# Minibinder variants against cyclic pyranopterin monophosphate synthase

The target is cyclic pyranopterin monophosphate synthase from Bradyrhizobium diazoefficiens.

Target sequence: MARKPSKTRPSKAKSGPALTHIGATGEARMVDVSDKPATERLAVAEGRVLMTRATLDLIVSGNAKKGDVLGTARIAGIMAAKRTSELIPLCHPLALSKVTVDIEPDAKLPGCLVRASVKVTGPTGVEMEALTAVSVACLTIYDMIKAVERGVRIEGIHLVEKLGGKSGHYRA

Starting binder: GELDERQMDALLIGADLIFNGPDDEPPDPNDPYDPPMDRAEMEAAFDEVLEIAAQMGADDLYEAFAELRESFRRQ

Predicted complex (target, then binder):
């Protein structure tokens, strides 16, 4: 995998603020949420990354580098949650209060159970932020171990729990 | 807001450096788990992303990067 020499430099500055609030075509309208109260909202999502036991053992067995897989994926998930409005058209930008991403190795799968919890005080729920965090964390695990195992599977990404907002409490 | 977006972009650049190394130093094909930079360079990169996370008030990112740094230090 070759990388071009210029990647370590900022590739470009953003030209102006107006473009950050318009969807992919410039014709999309953001949903107007100005009349909605800011309330506490929580969403929890999870997913699974399935792999051979041998690959899981490499992640878990205490080579110091294997801890970097889970820690790296955790960070990627947290960052993705905070950037969800850039990835999912018409999602409102939200100043998330807290994002946690927990990744648990599970010998019975075998694989990793990925769970994300997202909390905000805001006008809309954070289901997409939680789902995005899980999705990107799972993709990051895949990317870091693909040299060892190409048959890794990402399965079962779903919303586990939601609190707050008009629809009330949901638990899967 | 918009300031958080610019700080997040800076974090992404720093995180990419930590995860993948500089563009002019390709990964070692014989050791897929080899760190992307030497020890001093890794520490400097962590210092930078932690400072940005602190300036943003992003405690969740700060804690996650700090834990990753401790995992690296134990290698």
């Amino acid at each position: 995998m070759a990388r071009k020499p210029s990647k370590t430099r900022p590739s470009k500055a953003k030209s102006g603020p107006a473009l950050t609030h318009i969807g992919a075509t410039g014709e999309a309208r953001m949903v107007d949420v100005s009349d909605k109260p800011a309330t506490e909202r929580l969403a929890v999502a999870e997913g699974r990354v399935l792999m051979t036991r041998a690959t899981l053992d490499l992640i878990v067995s205490g080579n110091a580098k294997k801890g970097d897989v889970l820690g790296t994926a955790r960070i990627a998930g947290i960052m993705a949650a905070k950037r969800t409005s850039e990835l999912i058209p018409l999602c409102h930008p939200l100043a998330l209060s807290k994002v946690t991403v927990d990744i648990e190795p599970d010998a019975k799968l075998p694989g990793c159970l990925v769970r994300a919890s997202v909390k905000v005080t805001g006008p809309t729920g954070v289901e997409m932020e939680a789902l995005t965090a899980v999705s990107v964390a799972c993709l990051t695990i895949y990317d870091m171990i693909k040299a060892v195992e190409r048959g890794v599977r990402i399965e079962g990404i779903h919303l586990v729990e939601k609190l707050g907002g008009k629809s009330g409490h949901y638990r899967a | 807001g918009e300031l958080d977006e610019r700080q997040m972009d800076a974090l992404l650049i720093g995180a990419d450096l930590i995860f993948n190394g500089p563009d002019d130093e390709p990964p070692d094909p014989n050791d897929p788990y080899d760190p992307p930079m030497d020890r001093a360079e890794m520490e400097a990169a962590f210092d930078e992303v932690l400072e940005i996370a602190a300036q943003m008030g992003a405690d969740d990112l700060y804690e996650a990067f700090a834990e990753l740094r401790e995992s690296f230090r134990r290698q």

All structures and binding outcomes here are computational predictions, and none has been measured.

## Helix 1 and its exit into the loop

The first mutant tries D16→P, and predicted binding drops relative to the starting design, our initial baseline. D16 sits in binder helix 1 and makes no lasting contact with the target, yet with proline there the binder cannot be placed reliably. Proline lacks the amide hydrogen that a helix needs, so I suspect it distorts the scaffold that presents the contacting residues. The aspartate stays.

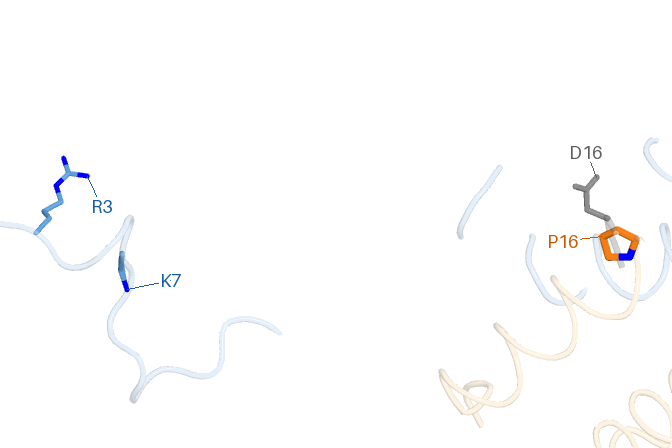
Binder edit D16→P, with the old side chain in gray, the new one in orange, and target R3 and K7 in blue. Here and below, any dashes link polar atoms that lie close in one sampled model; some don't hold up in repeat predictions, and the text doesn't count them.

The way I see it, P22→M is a gain for predicted binding. The proline, at the end of binder helix 1, has no steady partner, and methionine only grazes target G67 and D68. The larger changes are next door, as the binder shifts: its D23 now lies against target K66 and forms a salt bridge with it, and its D24 makes a backbone-to-backbone hydrogen bond with target K65. Binder Q75 gives up its packing against that same K65. Replacing the rigid proline may let the binder's loop settle onto the target's loop. M22 joins the baseline.

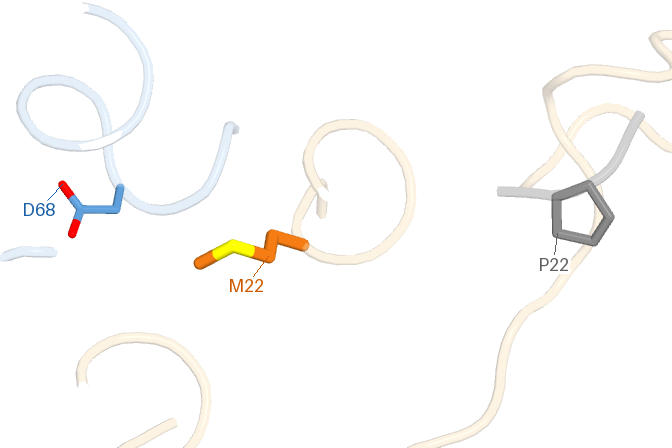
Binder edit P22→M near target D68, with the old binder overlaid on the new pose.

## The two helices facing the target

If we introduce D60→E, what we expect to see is looser binding. In binder helix 3, D60 rests against target I78 and V99, pairs with target K82, and accepts a hydrogen bond from the backbone of V99. Glutamate keeps the salt bridge and the packing, and even leans on K82, but the hydrogen bond is gone. The extra methylene probably carries the carboxylate past the backbone amide, so the same charge is not enough. The baseline keeps D60.

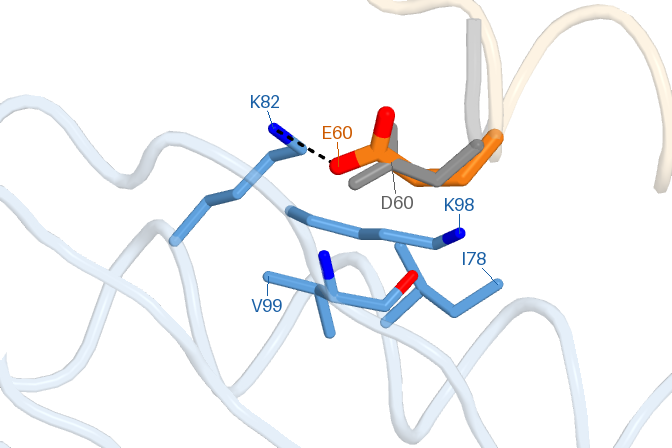
Binder edit D60→E with target I78, K82, K98 and V99.

On the matter of F19→Y, predicted binding suffers. The phenylalanine in binder helix 1 lies against target T72 and I75. Tyrosine keeps T72 but trades I75 for target M144, and the salt bridge between binder D23 and target K66 disappears. My reading is that accommodating the hydroxyl moves the ring and disturbs the nearby loop. The edit is set aside.

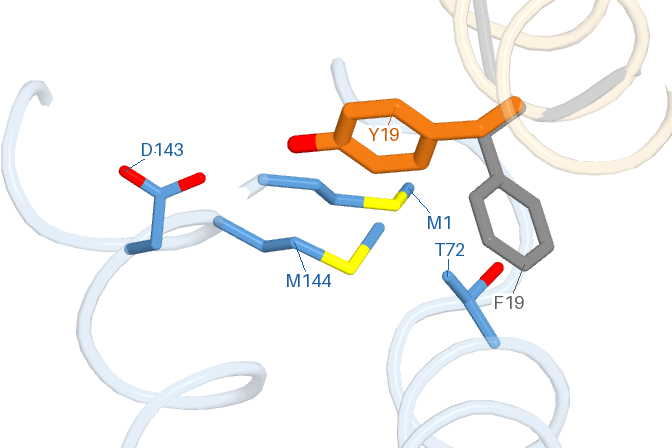
Binder edit F19→Y with target T72, D143 and M144, the old binder superposed on the new pose.

## The binder loop beside target K65 and K66

In terms of binding the target, D23→S is predicted to make the binder superior to the baseline. This loop position loses its salt bridge to target K66, but serine still nestles against that lysine and adds a hydrogen bond to the backbone of target K65. Binder E25 also comes to rest on K66, while binder S71 stops packing against target D68. A small hydroxyl fastened to the main chain may locate the loop better than a charge paired with a flexible lysine. S23 is carried forward.

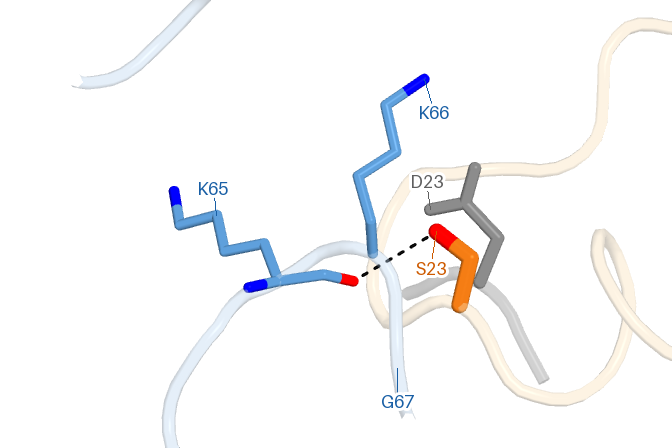
Binder edit D23→S beside target K65, K66 and G67.

## Around target R74 and I75

The binder with both M22→V and A64→V is a far weaker predicted hit than the baseline. Beforehand, M22 in helix 1 only brushes target G67 and D68, while A64 in helix 3 sits against target I75. Afterward there is no trustworthy pose to inspect. Valine branches at its beta carbon, which suits helices poorly, and at position 64 it may also crowd a close approach to the target. Neither edit is tested alone, so I cannot divide the blame, and both are dropped.

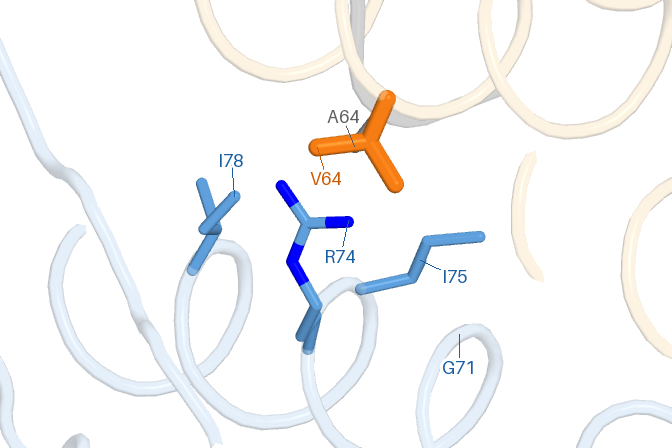
Binder edit A64→V with target G71, R74, I75 and I78.

The next mutant tries F65→I, and modelled binding drops sharply. F65 reaches from binder helix 3 to target I75, whereas the isoleucine version finds no convincing way to dock. Both side chains are hydrophobic, so shape seems to matter here. The shorter, beta-branched isoleucine may fail to fill the ring's space, against the target or within the binder itself. F65 remains.

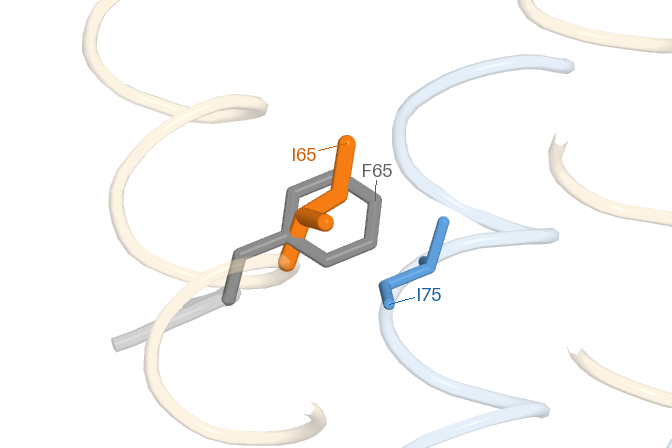
Binder edit F65→I next to target I75.

As I read the prediction, E67→D is a gain for binding. Either acid at this position in binder helix 3 forms a salt bridge with target R74, so the contacts do not explain the difference. Aspartate has less flexibility to lose on pairing with arginine, though that is only a guess at the cause. D67 enters the baseline.

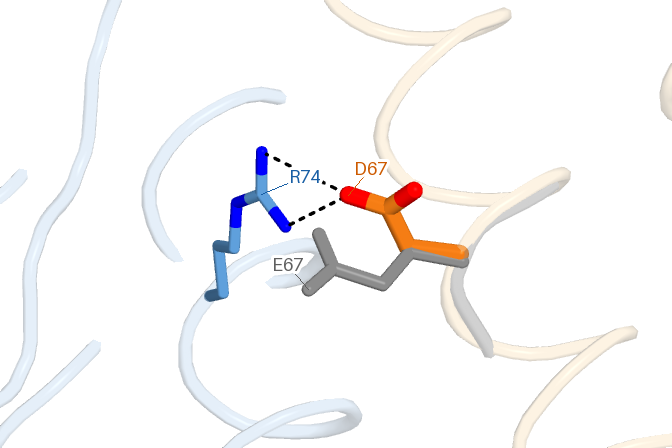
Binder edit E67→D with target R74.

If we introduce A15→L, the model gives us looser binding. The alanine in binder helix 1 has no persistent target contact, and leucine reaches target T72 and I75, but the pose moves. Binder M8 exchanges target K82 for M79, binder F19 exchanges target I75 for M144, and binder E25 no longer rests on target K66. The leucine appears to act as a wedge, making its own contacts at the expense of the surrounding fit. The baseline retains alanine.

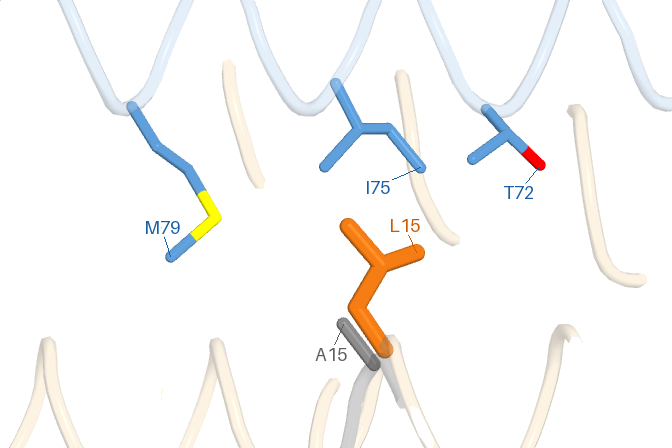
Binder edit A15→L with target T72, I75 and M79, the old binder aligned to the new pose.

## The binder loop along target G62 to K65

As for D24→K, predicted binding improves. Like the aspartate, lysine at this binder loop position lies against target K65 and shares a main-chain hydrogen bond with it. It also adds a hydrogen bond to the backbone of target G62. Charge alone would argue against placing one lysine near another, but the long side chain can plausibly reach a backbone carbonyl and donate to it, which aspartate cannot. K24 is kept.

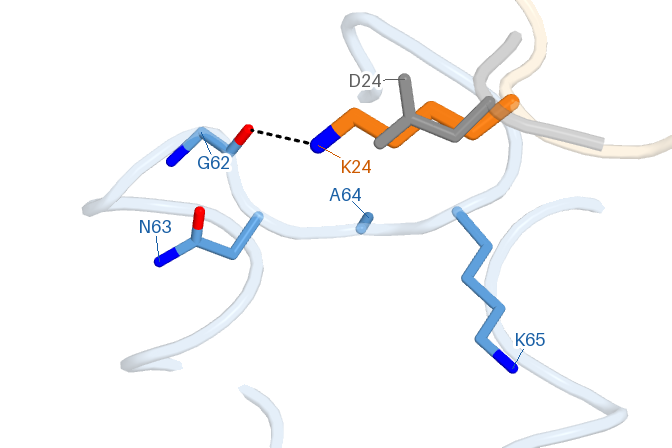
Binder edit D24→K alongside target G62, N63, A64 and K65.

For binding the target, K24→G is expected to leave the binder far inferior to the baseline. Glycine makes only glancing contact with target K65, and the hydrogen bonds to target G62 and K65 both vanish. Neighboring binder S23 also loses its bond to the target K65 backbone and its packing against K66. Glycine could in principle make the same main-chain bond, so I infer that its flexibility lets this stretch of loop slip out of position. Lysine stays.

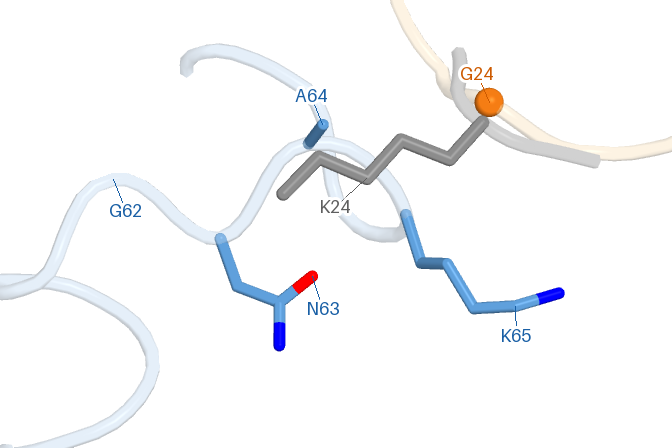
Binder edit K24→G with target residues G62 through K65.

## Helix 1 and the patch around target K82

With M22→F and D60→V together, the binder is computed to be a much weaker hit than the baseline. No dependable pose emerges. In the baseline, M22 at the end of helix 1 skims target G67 and D68, while D60 in helix 3 engages target I78, K82 and V99. Valine can supply neither the salt bridge to K82 nor the side-chain hydrogen bond to V99, which makes it a natural suspect. The bulky phenylalanine could also contribute, and this mutant cannot separate them. Neither is adopted.

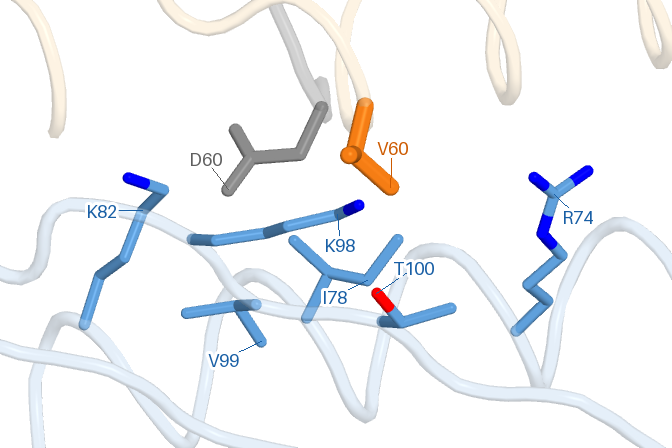
Binder edit D60→V with target R74, I78, K82, K98, V99 and T100.

Another mutant tries D4→Y with D16→K, and binding rises, per the model. Both positions are in binder helix 1, where neither aspartate holds a steady target contact. Y4 just reaches target K82, and K16 still has no regular partner, so direct contacts explain little. The pair makes a very acidic binder less negative, which might ease repulsion within its fold. Neither edit can take the credit alone, and both go into the baseline. That position 16 accommodates lysine fits the idea that the earlier trouble came from proline's backbone.

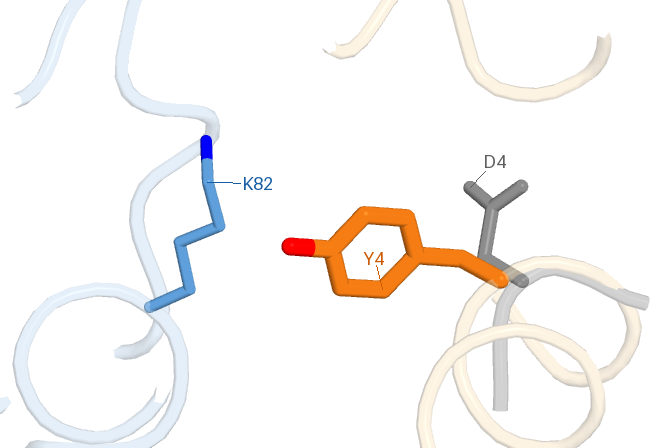
Binder edit D4→Y near target K82.

## Side chains near target K66, T72 and R74

To my eye, F19→A is a non-event for predicted binding. Removing the ring from binder helix 1 replaces its packing against target T72 and I75 with faint contact to target K66 and T72, and binder A64 also comes away from I75. The contacts do not explain why this costs so little. Taken with the tyrosine result, it suggests that the ring is dispensable in this baseline, although a larger, more polar one can interfere. With nothing gained, F19 stays.

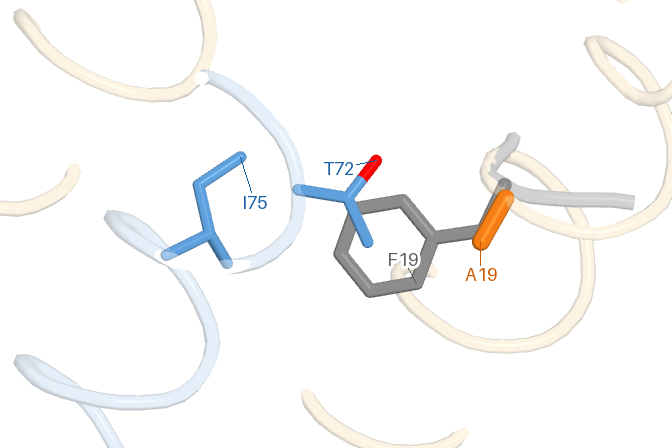
Binder edit F19→A with target T72 and I75.

If we introduce E25→Y, what the prediction shows is steady binding. The glutamate in the binder loop packs against target K66 and pairs with its charge. Tyrosine gives up the salt bridge but lies against both target K65 and K66, and binder L12 picks up target R83. Aromatic packing along the lysine side chains may roughly repay the lost ion pair. The baseline keeps E25.

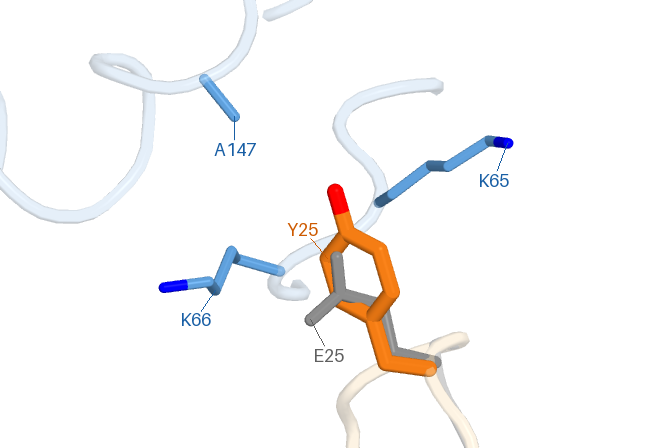
Binder edit E25→Y with target K65, K66 and A147.

On the matter of E63→I, modelled binding is essentially unaffected. The glutamate in binder helix 3 has only a fleeting contact with target R74, and isoleucine makes no consistent contact at all. Binder M8 loses its packing against target K82, at no evident cost. Position 63 seems too peripheral for a hydrophobic side chain to help, and E63 is retained.

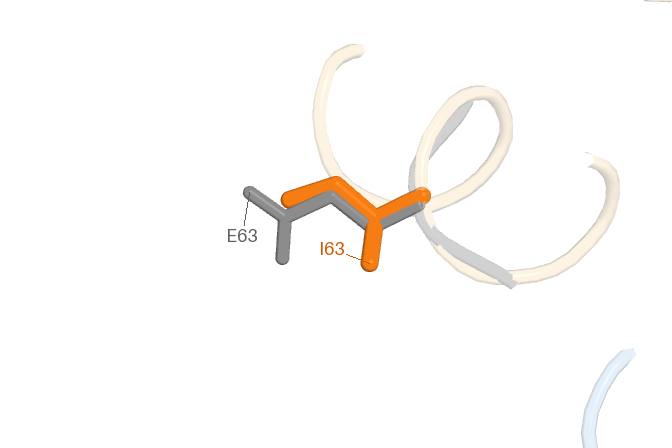
Binder edit E63→I, with no target residue close enough to be drawn.

## The whole interface

The best design carries D4→Y, D16→K, P22→M, D23→S, D24→K and E67→D. It is predicted to bind far better than the start, and its interface is modelled with confidence.

Final binder: GELYERQMDALLIGAKLIFNGMSKEPPDPNDPYDPPMDRAEMEAAFDEVLEIAAQMGADDLYEAFADLRESFRRQ

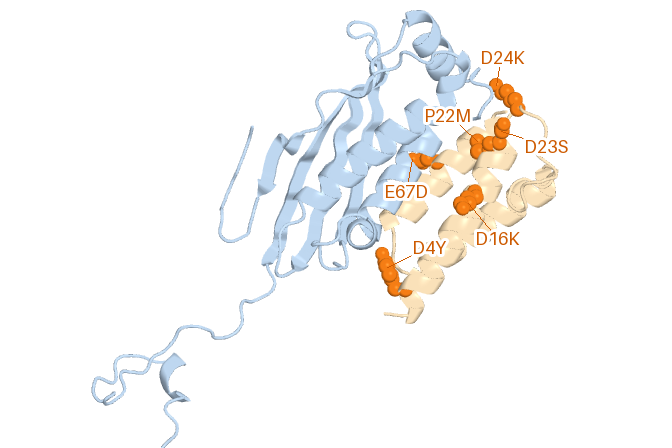
The final complex, with the target in pale blue, the binder in pale orange, and side chains that differ from the start as orange spheres.

The predictions favor a binder that covers the target's helix with nonpolar side chains. From helix 1, M8 meets target K82 and R83, L12 meets target M79, and F19 meets target T72 and I75. From helix 3, L61 lies on target I78 and K82, while binder A64, F65 and L68 gather around target I75. Phenylalanine is strongly preferred to isoleucine at 65, whereas 19 tolerates alanine.

Around that patch, the predictions favor short acids: binder D60 for target K82 and the V99 backbone, and binder D67 for target R74. Binder S71 adds a hydrogen bond to target D68. Along the target's loop they favor bonds to the main chain, made by serine at binder position 23 and lysine at 24, with methionine preferred to proline just before them. Position 25 accepts glutamate or tyrosine against target K66.

The binder changes that the predictions disfavor are proline within helix 1, glycine at 24, leucine's bulk at 15, tyrosine at 19 and a longer acid at 60. Valine at 22, 60 or 64 and phenylalanine at 22 also warrant caution, though each appears only in a paired edit.